The target is a DUF3846 domain-containing protein from Oscillospiraceae.

Target sequence: MKVVIVEPNKPAYATEIGDDYKSIHDAVGGLIEPIYFLKEQGVVMVGNEEAKLLNMEGNRRFPEGIVAGPFIICGDNGEDFCSLTDEQCAKYVDMFSQPHTITQDEVEQDMKIEISFF

Starting nanobody, numbered sequentially along the chain: EVQLQASGGGFVQPGGSLRLSCAASGSISSFDYMGWFRQAPGKEREFVSAIGRLRFVNSYYADSVKGRFTISRDNSKNTVYLQMNSLRAEDTATYYCAPLLSVKRPSEYLYWGQGTQVTVSS

Co-folded model of the target and the binder:
């Protein structure tokens, strides 16, 4: 499936990965977490659920919070992850072309806001 | 507006099992997460479990139910289930299902359906 990969301190790039659990897990470096910060229907970010607990680098800042560790952008057809269109790949490569500067203190503080009702 | 209806509660002895169902009037695929909550008399409502819409995403469980409860969904039946095994007296509560906007950030729950009573007593 066609995805956009976004890594800390690097510009985003488009590539192709498998659509199986292992391929997605390896791309984010751990347990898969869907992140619903993008406004486009049929598109989802996928990050690492434990990125902040594992002290991974801050990647990008959003109004909803900081994403740490690598994440991918892929399609969302309602039940499964799927390919982006070529237009979507170009859109998100451009959107995430400039790395953000995020300190480890900012990541740690953002993790404290994630205190869940669990 | 989506209406949610929890069912499957009842009386059971400690160590017993029950399966709760949550039927929705609208598509459960329109919500990123569906969750189960419970409230005992005189206590605050507490989180029990949540399931995401997308395949390969882990389900979430409160520590008090991990290993005993299993959440699942069947999109073709537009239903979320809670399989409850090894039930204890402290599991006695009214159980509710609700859509969730997030499992990691505080958010207001949009809709609460009618609950189903679970009573675990010897």

All structures and binding effects here come from computation, not measurement.

## Round 1: L54G and V57L

Together, the binder's CDR2 replacements L54G and V57L are predicted to diminish binding greatly, so the starting design remains the incumbent. L54 lies against target V44, D76, E79, D80 and F81, and V57 against target P34. The variant has no reliable placement, perhaps because glycine leaves the leucine's site empty.

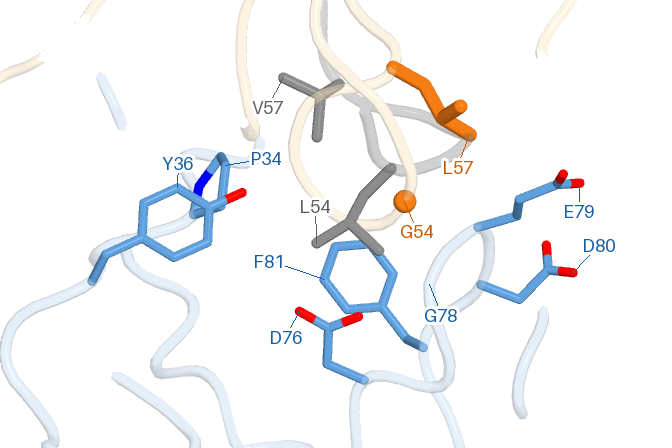
L54G and V57L overlaid on the incumbent's pose near target P34 and F81, with old side chains gray, new ones orange and target residues blue. These views use one predicted model apiece and draw its polar contacts as dashes; some don't hold up in repeat predictions, and the text doesn't count them.

## Round 2: R53Y and R105K

With R53Y in CDR2 and R105K in CDR3, predicted affinity is far lower. R53 normally forms a salt bridge to target D76, and R105 to target D110 and E114. Tyrosine lacks the charge and lysine offers fewer hydrogen-bond donors; either could explain why the variant's position is uncertain.

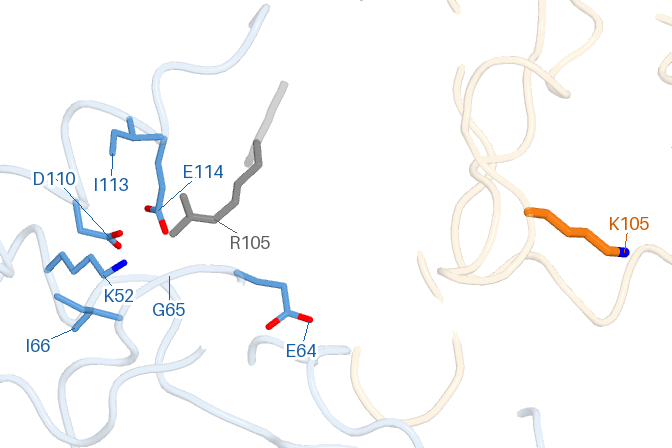
R105K overlaid on the incumbent's pose, near target E64, D110 and E114.

## Round 3: L54E and L100G

L54E and the CDR3 replacement L100G are predicted to destabilize the complex severely, leaving no dependable pose. L100 has no consistent target contact, so suspicion falls on placing glutamate among the target's acidic D76, E79 and D80, though glycine might also loosen CDR3.

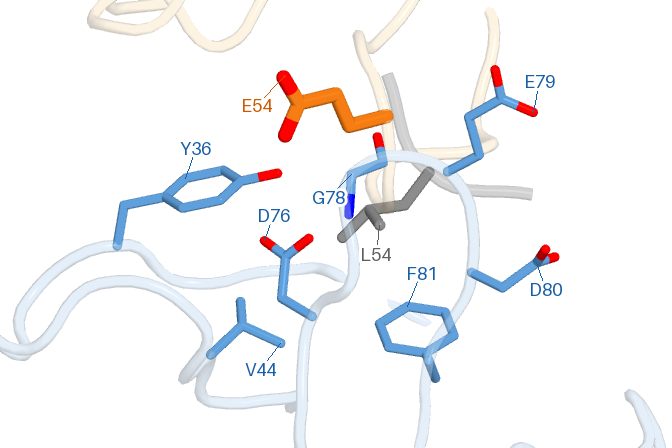
L54E overlaid on the incumbent's pose, among target D76, E79 and D80.

## Round 4: R53N and P106W

Pairing R53N with P106W in CDR3 makes predicted binding much weaker. Asparagine cannot reproduce the salt bridge to target D76, and tryptophan adds bulk where proline only grazes target I113 and I115. Without a trustworthy pose, both remain possible causes.

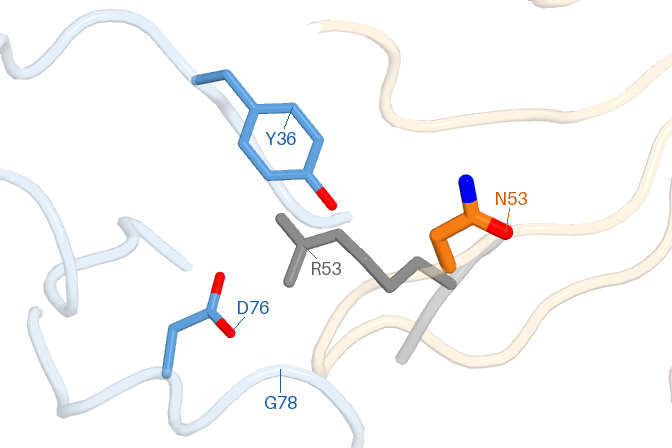
R53N overlaid on the incumbent's pose, beside target D76 and G78.

## Round 5: Y33S and L54Y

Y33S in CDR1, together with L54Y, sharply lowers predicted affinity, and no convincing arrangement emerges. Y33 only brushes target P34 and Y36, but may support the binder's loops. At position 54, tyrosine may be too large for the space beside target V44 and F81.

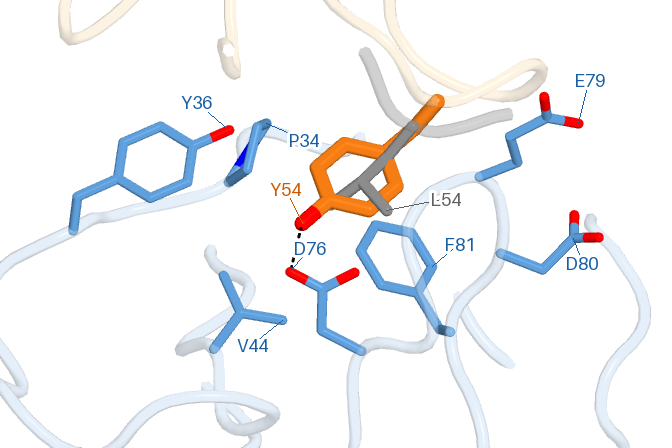
L54Y near target V44, D76 and F81.

## Round 6: R53N and Y109R

R53N returns with Y109R in CDR3, and predicted binding is far weaker, with the docking unresolved. Y109 has no regular partner on the target. R53 bridges to target D76 and hydrogen-bonds to the target G78 backbone, making its loss the likelier cause.

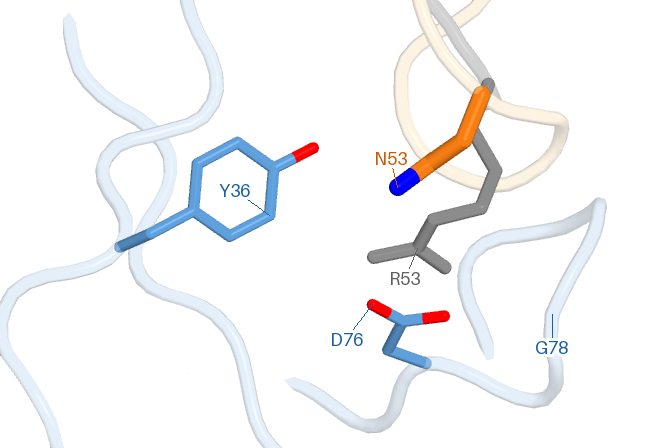
R53N superimposed on the incumbent's pose, with target Y36, D76 and G78.

## Round 7: R53Q and K104H

R53Q and the CDR3 replacement K104H are predicted to diminish binding greatly. K104 pairs with target E33, as R53 does with target D76. Glutamine is neutral and histidine mostly so, which suggests that both salt bridges are lost, though the variant cannot be placed reliably.

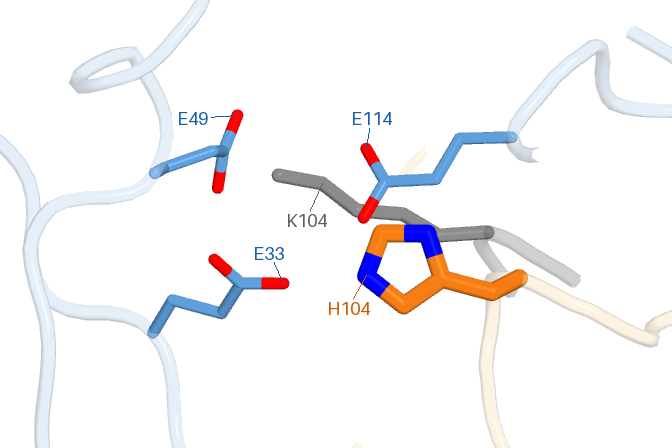
K104H overlaid on the incumbent's pose, near target E33, E49 and E114.

## Round 8: V57W and V103F

Combining V57W with V103F in CDR3 is predicted to destabilize the complex severely. The valines rest on target P34 and F118, respectively. Aromatic rings may crowd these sites, but no credible pose is available to check this.

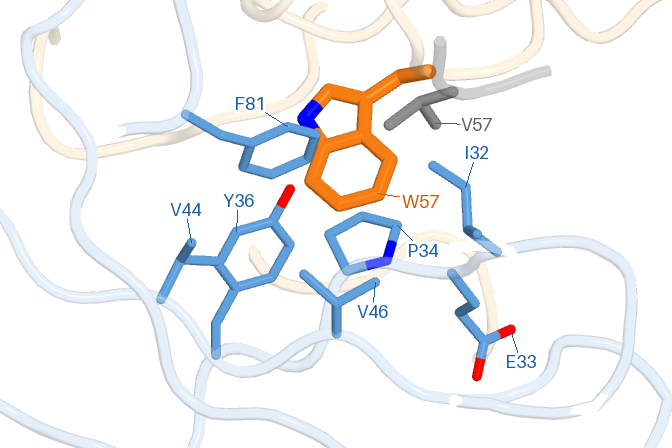
V57W near target P34, V44 and F81.

## Round 9: D32Y and R53K

D32Y in CDR1 and R53K are predicted to boost binding, and both enter the incumbent. Where D32 touches only target Y36, Y32 also reaches target P34 and V44, a largely nonpolar patch that plausibly suits a ring better than a carboxylate. K53 keeps the salt bridge to target D76.

Nearby, binder Y33 settles onto target P34, and binder L101 and S102 onto target Y36, while framework N75 loses its hydrogen bond to target E79. The broader packing may explain the gain, but neither replacement is tested alone.

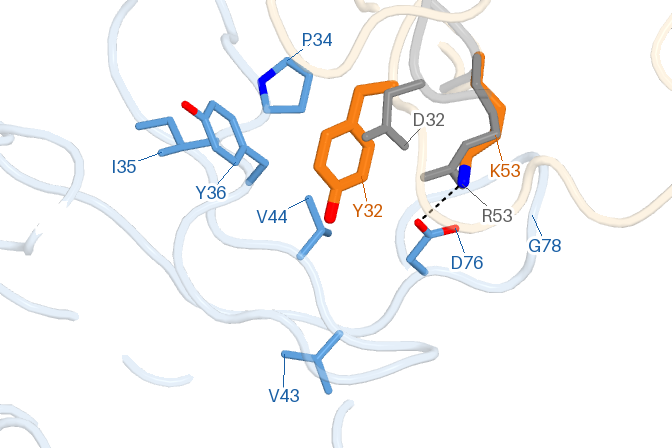
D32Y and R53K with target P34, Y36, V44 and D76.

## Round 10: Y32K and V103D

With Y32K and V103D, predicted affinity falls far below the new incumbent's, and the pose becomes uncertain. Both put charge where uncharged side chains pack: Y32 on the patch around target Y36, and V103 on target F118. Burying unpaired charges there is probably costly.

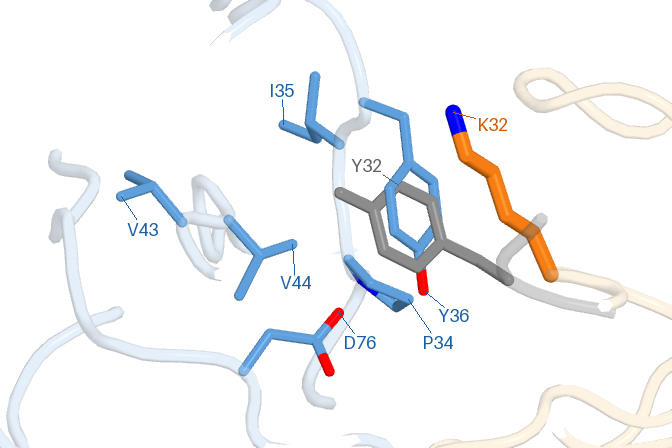
Y32K beside target P34, Y36 and V44.

## Round 11: L54K and P106L

L54K with P106L gives much weaker predicted binding. K54 gains a salt bridge to target D76 and hydrogen bonds to the target backbone at G78 and D80, while L106 keeps proline's contact with target I115. However, position 54 leaves target V44, and binder Y32 loses target P34 and V44. The new polar bonds apparently cannot repay the lost packing.

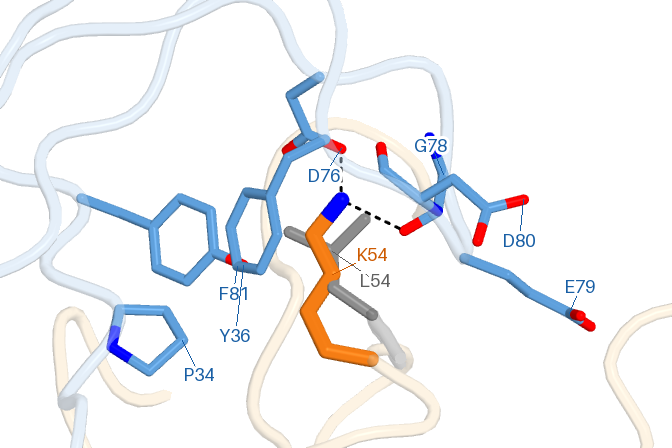
L54K near target D76, G78, D80 and F81.

## Round 12: V57M and V103H

V57M and V103H are predicted to diminish binding sharply. Methionine retains valine's contacts with target P34 and F81. H103 lies against target E49, giving up packing on target F118 and a backbone hydrogen bond to target F117. Binder framework residues F37 and F47 also lose F117, so a disturbed hold on the target's C-terminus may contribute.

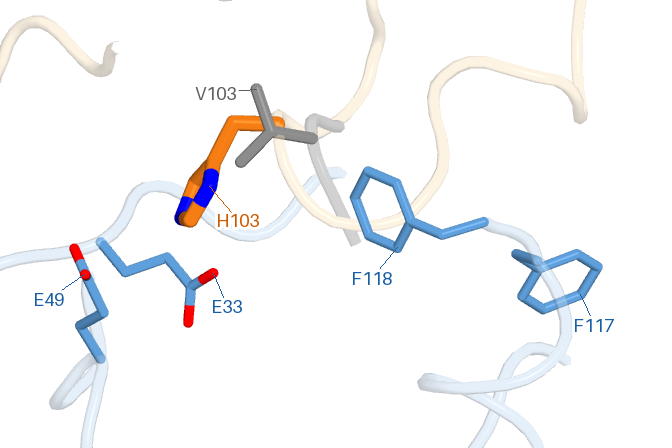
V103H with target E49, F117 and F118.

## Round 13: Y32N and L101R

After Y32N and the CDR3 replacement L101R, predicted affinity is lower. N32 keeps target Y36 but no longer reaches target P34 or V44. R101 gives up leucine's contact with Y36 and finds no lasting partner. Both changes are consistent with this patch favoring broad nonpolar cover.

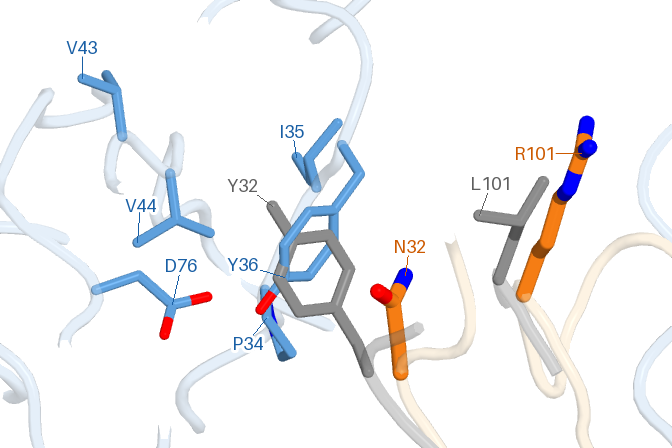
Y32N and L101R around target P34, Y36 and V44.

## Round 14: L54E and K104Y

L54E and K104Y are predicted to destabilize the complex greatly, leaving its geometry unclear. Glutamate would again face acidic neighbors, and tyrosine cannot replace lysine's salt bridge to target E33. Both probably worsen the charge match.

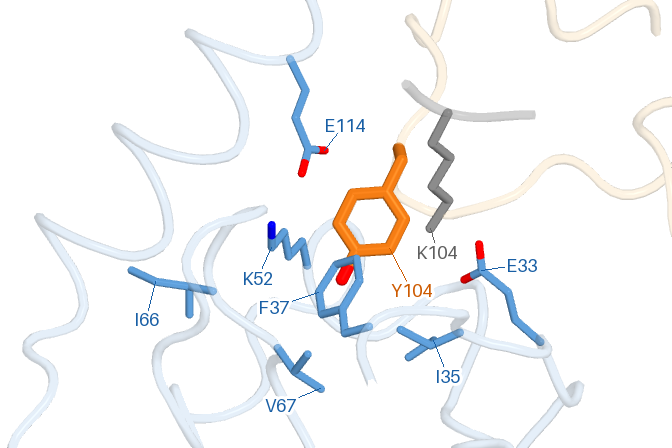
K104Y near target E33, K52 and E114.

## Round 15: K53R and F56Y

With K53R and F56Y in CDR2, predicted binding is stronger, and both replacements enter the incumbent. The restored arginine keeps the bridge to target D76 and regains its hydrogen bond to the target G78 backbone, while binder N75 recovers its bond to target E79. These bonds may help, although binder R105 loses a backbone bond to target I115. Y56 touches target D20, Y21 and I24 just as phenylalanine does, so the contacts leave its contribution unexplained.

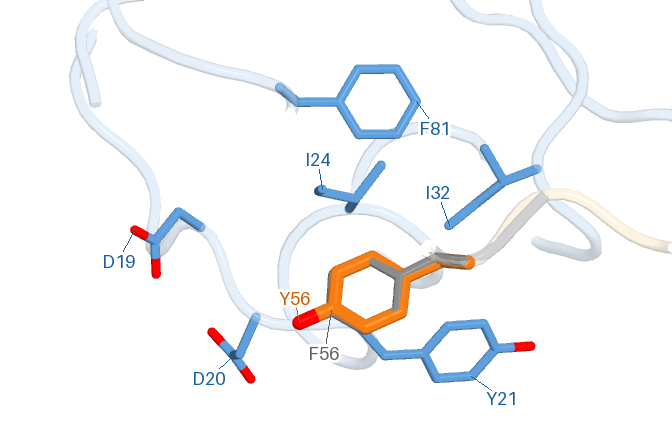
F56Y beside target D20, Y21 and I24.

## Round 16: Y33N and R105H

Y33N and R105H make predicted affinity much lower. N33 trades packing on target P34 for a hydrogen bond to its backbone. H105 touches target F37 and E114 but lacks arginine's salt bridges to target D110 and E114 and its bond to the target E64 backbone. The binder shifts, and its Y32 loses target P34 and V44, suggesting that the damage spreads beyond the replaced sites.

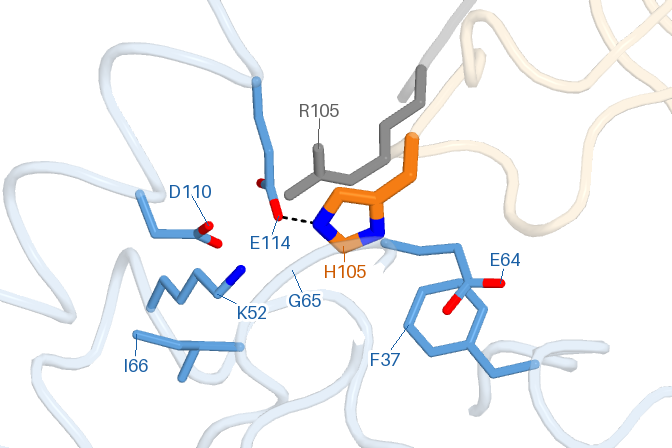
R105H near target F37, E64, D110 and E114.

## What the predictions favor

The best design is the incumbent from round 15. It differs from the start by D32Y and F56Y, and its predicted binding is far stronger, with a confidently modelled interface.

Final sequence: EVQLQASGGGFVQPGGSLRLSCAASGSISSFYYMGWFRQAPGKEREFVSAIGRLRYVNSYYADSVKGRFTISRDNSKNTVYLQMNSLRAEDTATYYCAPLLSVKRPSEYLYWGQGTQVTVSS

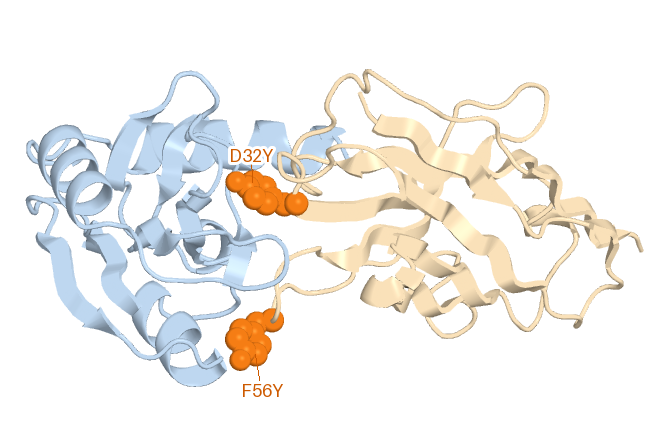
The final complex, with the target pale blue, the binder pale orange and the D32Y and F56Y side chains as orange spheres.

Because replacements always come in pairs, preferences at single positions are inferences. For packing, the predictions favor tyrosine at binder position 32, covering the target's P34, Y36 and V44 patch with help from binder Y33 and L101. They also favor leucine at 54, an aromatic ring at 56 and compact valines at 57 and 103, although V103 has no steady contact in the final model.

The target's acidic sites appear to want positive partners: arginine or lysine at binder position 53 for target D76, R55 for target D80, K104 for target E33, and R105 for target D110 and E114. Framework Y60 and N75 add hydrogen bonds, though like R55 they are never varied.

The predictions argue against neutralizing positions 53, 104 or 105, shrinking the tyrosines at 32 and 33, enlarging the valines, or putting charge at packing positions. That includes position 54, where even a lysine that finds a salt bridge accompanies much weaker predicted binding.